User: How can a binder grip a largely helical surface where hydrophobic side chains lie among charged ones? My target is an OsmC family protein, and my binder is a nanobody.

Target: MPHKKIEVSTKMSEGWKVTAQVREHSLVIDQPSGGNEGANPLETFVFSLAGCISTIAKMVAREQKIELKGIEVDISADINTDGLIGKQSDDPVGFKSIDIKANIDAPLTDEEKQAFLDLVCHRCPIHENLLRPTVVTHSA

Starting binder: QVQLQESGGGLVQAGGSLRLSCAASGNTFSRLSMGWYRQAPGKEREFVAAISDRGYTLYADSVKGRFTISRDNAKNTVYLQMNSLKPEDTAVYYCASYNTGYWGQGTQVTVSS

Predicted starting complex, target first:
Amino acid sequence: MPHKKIEVSTKMSEGWKVTAQVREHSLVIDQPSGGNEGANPLETFVFSLAGCISTIAKMVAREQKIELKGIEVDISADINTDGLIGKQSDDPVGFKSIDIKANIDAPLTDEEKQAFLDLVCHRCPIHENLLRPTVVTHSA
Amino acid sequence: QVQLQESGGGLVQAGGSLRLSCAASGNTFSRLSMGWYRQAPGKEREFVAAISDRGYTLYADSVKGRFTISRDNAKNTVYLQMNSLKPEDTAVYYCASYNTGYWGQGTQVTVSS
């Protein structure tokens, strides 16, 4: 069965730096105003979205027999941080919007590139997860 | 939650035409990107055509110019107009959503020489 569990564990102590060991890979999240040893959590989130889009683009191109020479994904996300720091706000605590732009190097017209990107984004699990609620529980 | 049902397949002579339909259930059809795939006996399933939620289209090289994908959001339906059919177009044709991983049960298209 192609069911899969994705598991990540992190550690943080006195500073802002958050570390994880994911299989054989070390990951670091930090703050610009702290140690600045890694991207912050919001940046890391949008990085994972761009990475997923890039990975799915390669898979869809293979499925459709399109020669994908490369893809560059730029993500711009708007957030009002007042809510997360405990100030009153009419905005959500999370992102207000996310804009995705892709530079697709393939033998496709501009309209075909748009079709391709739409298909890729819709098959991307991280993108799909932004479009609907997911059951989330938390405990201590 | 999205269910897909293909129809319109059948037997046709080479050079003929068929129009496939894929009816979708659910309130979100206008937000779906849809595709047609086909599988001949003993072969891998292959991409035929796709139409995004915004109406942009993409075709496999082997059908470009002969097949046209379209959608009618009011009827929750995707169409595949197949013209100038060839024996190598013989396959079970499947409708699928890119957003949900749901596939229809397929409709047989047989093109005789």

Reply: It has to cover the greasy patches while leaving nearby charges a partner or access to water. None of these binders has been made or assayed, so structures and outcomes alike are predictions. Numbering is sequential along each chain, not by an antibody scheme.

User: Binder Y98, in CDR3, hydrogen-bonds to target Q64 and lies against L119 and R123. Tell me whether Y98W gains or loses predicted affinity.

Reply: It loses a great deal, with no reliable pose modelled. The indole may be too bulky, and it lacks tyrosine's hydroxyl.

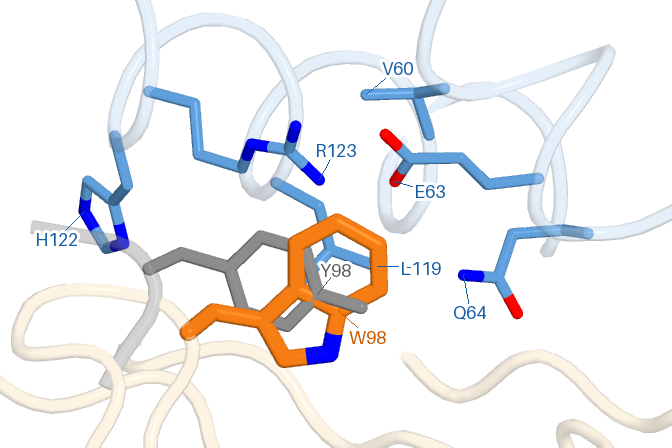
Y98W near target Q64, L119 and R123, with the old side chain gray, the new one orange and target residues blue. Here and below, any dashes link polar atoms that lie close in one sampled model; a bond that most other predictions lack is treated as absent in the text.

User: Binder R31 grazes target H122, and S52 hydrogen-bonds to target D118. Should I expect R31Y+S52A to leave binding intact, or change it?

Reply: Expect a change, much for the worse. No dependable pose emerges. Losing the serine hydroxyl may matter, but neither mutation is isolated.

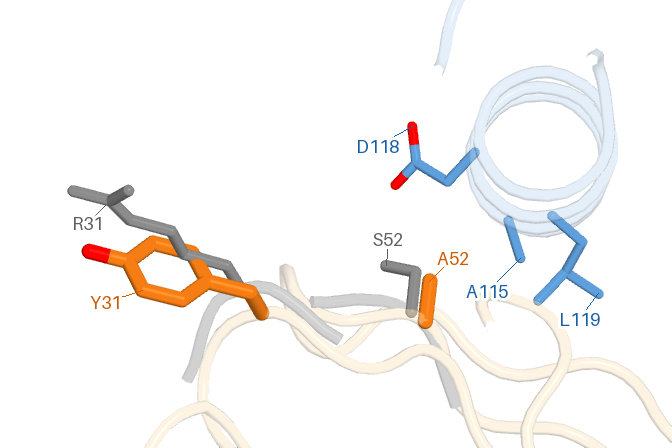
R31Y+S52A, with target A115, D118 and L119.

User: Binder S33 hydrogen-bonds to target H122, while A50 and Y98 touch target L119. Does S33T+A50L+Y98R tend to improve or spoil binding?

Reply: It is predicted to spoil it badly, leaving the pose uncertain. Crowding around L119, or a positive charge beside target R123, could be responsible.

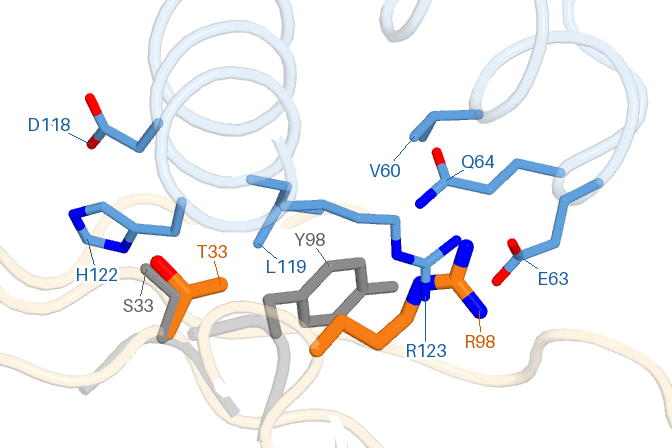
S33T and Y98R laid onto the earlier pose, near target L119, H122 and R123.

User: R31I alone replaces the CDR1 arginine that grazes target H122. How does it stack up against the incumbent?

Reply: Far ahead in predicted binding, so it becomes the incumbent. I31 makes no lasting target contact. However, binder L32 now meets H122 and S33 meets target L119, while binder N99 loses its hydrogen bond to H122. The benefit may come indirectly, from CDR1 settling differently.

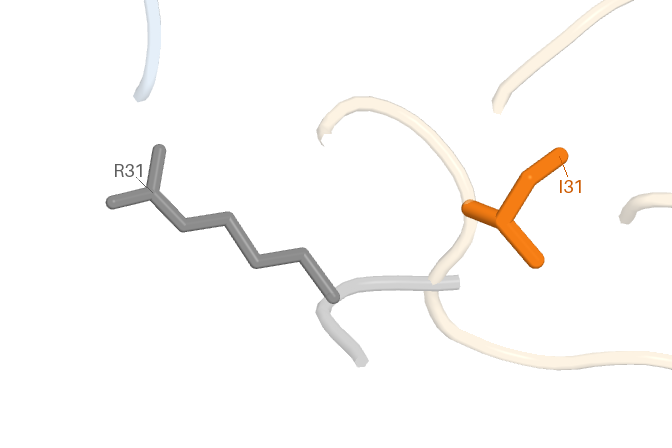
R31I, with the old binder laid onto the new pose and no target residue close enough to draw.

User: In CDR2, I51 brushes target L119 and S52 bonds to target D118. Rate I51W+S52K: helps, hurts, or neutral?

Reply: Hurts severely, by prediction, with no trustworthy pose. The larger side chains may not fit, and the serine hydroxyl is gone.

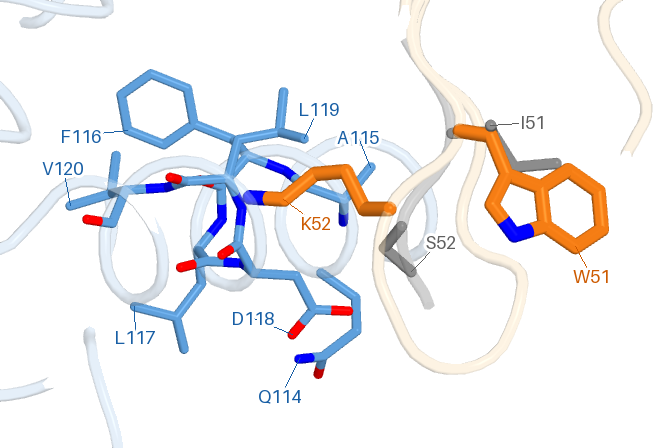
I51W+S52K laid onto the earlier pose, near target D118 and L119.

User: Binder Y56 rests on target Q114 and A115, T57 skims E112 and A115, and N99 touches H122. Would Y56F+T57R+N99G be a gain or a loss?

Reply: A large predicted loss. Without a reliable pose, the contacts cannot say which mutation is to blame.

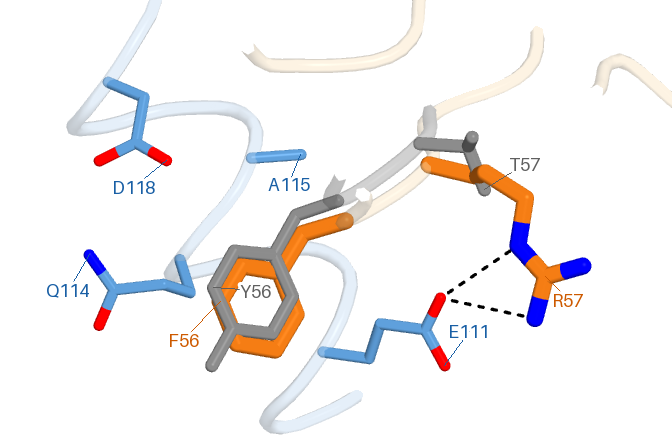
Y56F and T57R, with target Q114, A115 and D118.

User: Binder D53 touches target H122 and sits near the like-charged D118, while Y98 bonds to target Q64. Does D53R+Y98E gain or lose affinity?

Reply: It loses heavily in the prediction, and finds no convincing pose. Any relief of repulsion may be outweighed by swapping an aromatic ring for a carboxylate beside target L119.

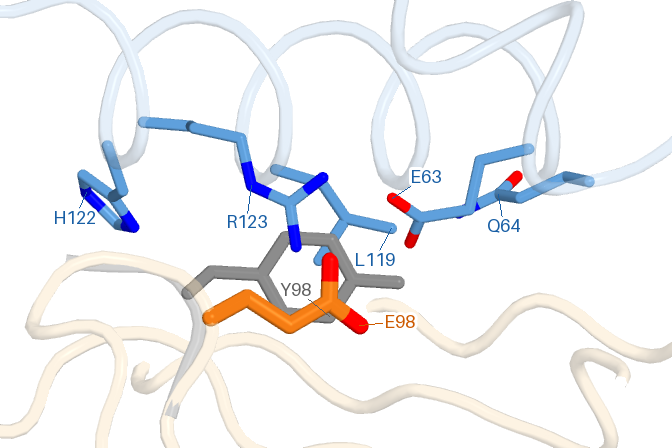
Y98E laid onto the earlier pose, near target Q64, L119 and R123.

User: Binder T28 has no stable contact, S33 touches target L119 and bonds to H122, and Y56 lies on Q114 and A115. Should I expect T28D+S33G+Y56R to change binding?

Reply: Yes, for the better, as modelled, and all three carry forward. R56 keeps the tyrosine's contacts and adds a salt bridge to target D118. G33 hardly reaches H122 and binder L32 slips off it, but binder D53 gains hydrogen bonds there, and L58 reaches target L119. The salt bridge plausibly contributes, though no mutant isolates it.

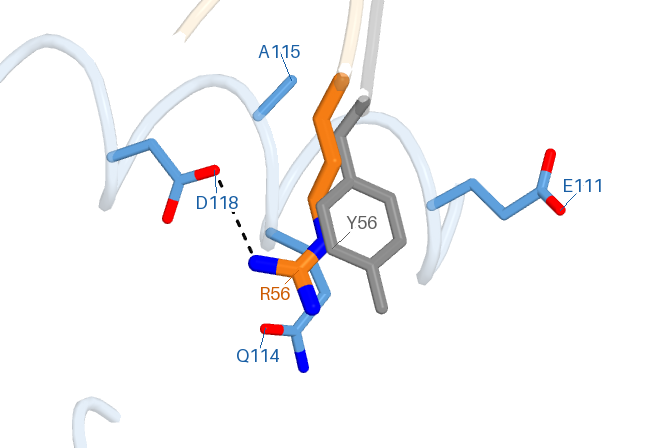
Y56R, with target Q114, A115 and D118.

User: Binder S52 still hydrogen-bonds to target D118. Does S52T tend to improve or spoil binding?

Reply: It tends to spoil predicted binding. T52 touches target A115, D118 and L119 without that bond, and binder L58 leaves L119. The extra methyl may crowd a snug spot.

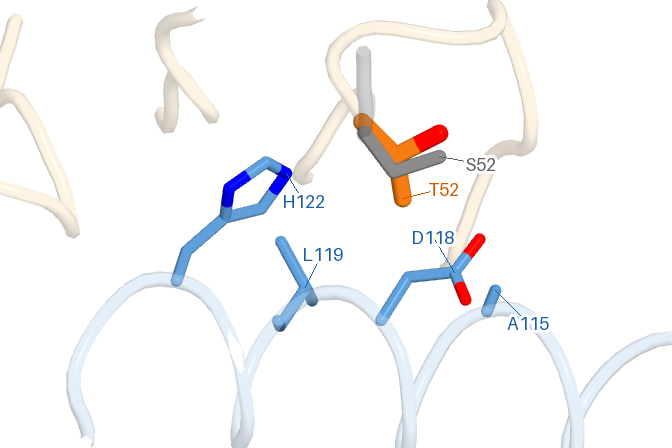
S52T, with target A115, D118 and L119.

User: S52T+Y98L alters the binder's hydrogen-bond partners for target D118 and Q64. How does it stack up against the incumbent?

Reply: Far behind, as computed. T52 bonds to D118 here, but L98 keeps only target L119. Binder Y37 also loses target E63, and L58 loses F116. Leucine probably cannot span what tyrosine does.

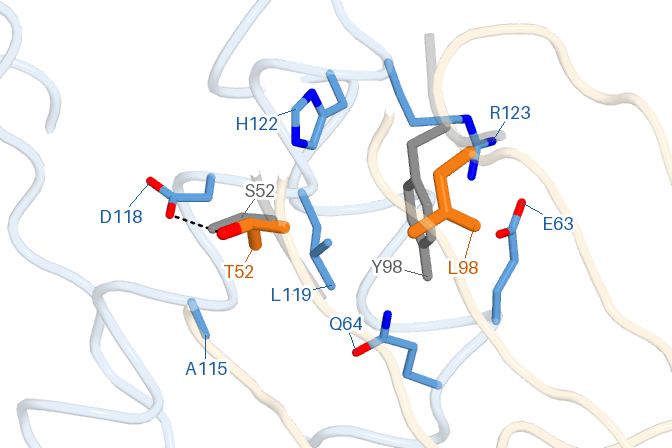
S52T+Y98L, with target E63, Q64, D118 and L119.

User: Binder L32 only brushes target H122, and R54 forms a salt bridge with target D118. Rate L32R+R54K: helps, hurts, or neutral?

Reply: Helps, by prediction, making this mutant the incumbent. R32 lies along target H122 and L131 and pairs with E128, while K54 scarcely reaches D118. The new contacts seem to outweigh the lost bridge, although the two mutations are not separated.

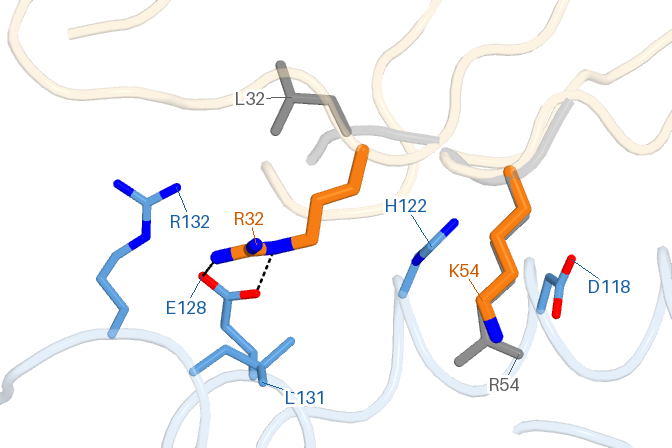
L32R+R54K, with target D118, H122, E128 and L131.

User: Binder D28 holds no lasting contact, and T57 grazes target A115. Would D28G+T57S be a gain or a loss?

Reply: Neither one. Predicted binding is about level, so the incumbent stays. G28 remains unengaged and S57 still grazes A115, which may be why little changes.

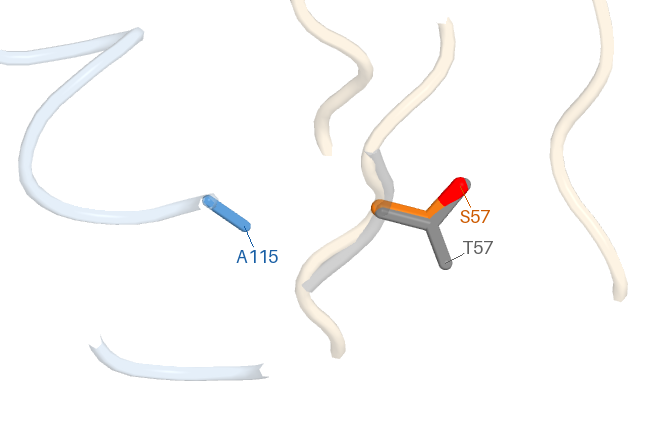
T57S, with target A115.

User: At that same unengaged binder position, tell me whether D28W gains or loses affinity.

Reply: It loses much of its predicted affinity. W28 has no stable target contact either, so the contacts do not explain this.

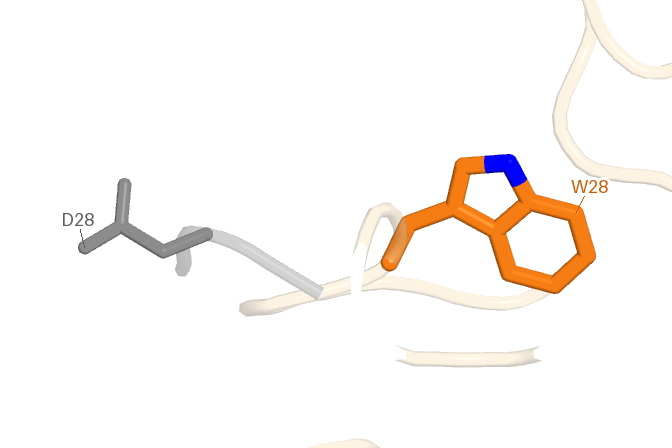
D28W, with the old binder laid onto the new pose and no target residue near enough to show.

User: Y98F removes the binder hydroxyl that bonds to target Q64. Should I expect binding to stay intact, or change?

Reply: Expect a change for the worse. F98 still lies against target L119 and R123 and gains a backbone hydrogen bond with R123, but the Q64 bond is gone. The ring alone appears to do only part of the job.

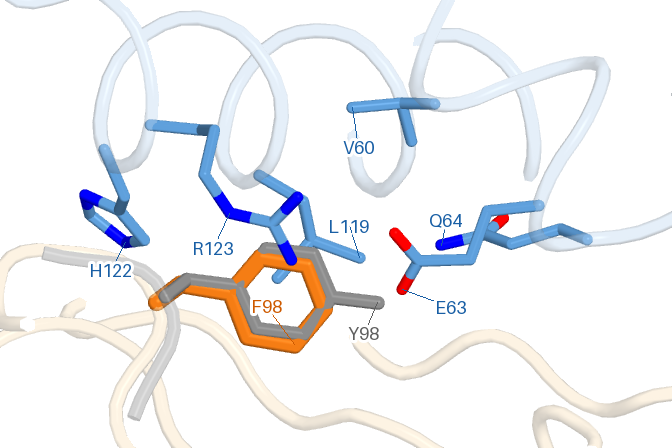
Y98F, with target Q64, L119 and R123.

User: Binder S52 bonds to target D118, K54 skims it, and Y98 bonds to target Q64. Does S52T+K54R+Y98F tend to improve or spoil binding?

Reply: It spoils modelled binding badly. T52 keeps the D118 bond, R54 restores no salt bridge, and F98 holds only target L119. S52T and Y98F are each unfavorable alone, and their costs may add.

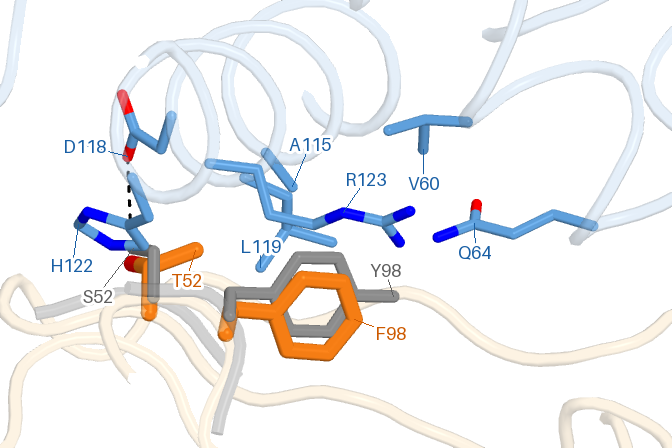
S52T and Y98F, with target Q64, D118 and L119.

User: Binder F29 touches target R132, K54 skims D118, and R56 pairs with D118 while resting on Q114 and A115. How does F29V+K54V+R56E stack up against the incumbent?

Reply: Far behind in the prediction, with no credible pose. Glutamate probably repels D118, though either valine could also cost something.

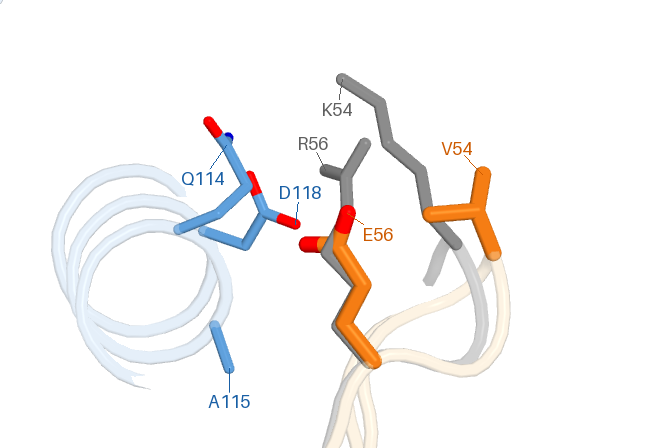
K54V and R56E, with target Q114, A115 and D118.

User: Which design is best overall?

Reply: The one carrying T28D+R31I+L32R+S33G+R54K+Y56R. It is predicted to bind far better than the start, with a confidently modelled interface.

Final binder: QVQLQESGGGLVQAGGSLRLSCAASGNDFSIRGMGWYRQAPGKEREFVAAISDKGRTLYADSVKGRFTISRDNAKNTVYLQMNSLKPEDTAVYYCASYNTGYWGQGTQVTVSS

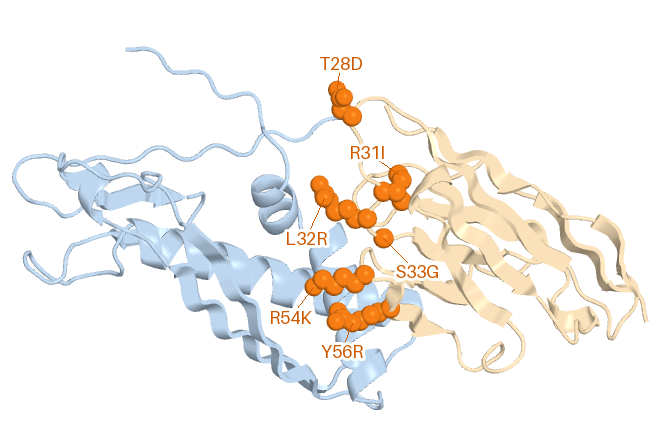
The whole final complex, target pale blue and binder pale orange, with side chains that differ from the start as orange spheres.

User: What does this target want from a binder?

Reply: The predictions favor tyrosine at binder position 98, with its ring on target L119 and R123 and its hydroxyl at Q64, and a small serine at 52 bonding to target D118. Binder A50 and L58 also cover L119, while D53 and N99 meet target H122. Framework Y37, F47 and K64 engage target E63, Q64 and E112 respectively, though no mutant probes them.

The favored designs also place arginines at 32 and 56, facing target E128 and D118, each introduced alongside other mutations. Isoleucine is preferred to arginine at 31 despite making no lasting contact.

The predictions argue against replacing Y98 even with another aromatic, enlarging S52, putting tryptophan at 28 and, less certainly, putting an acid at 56.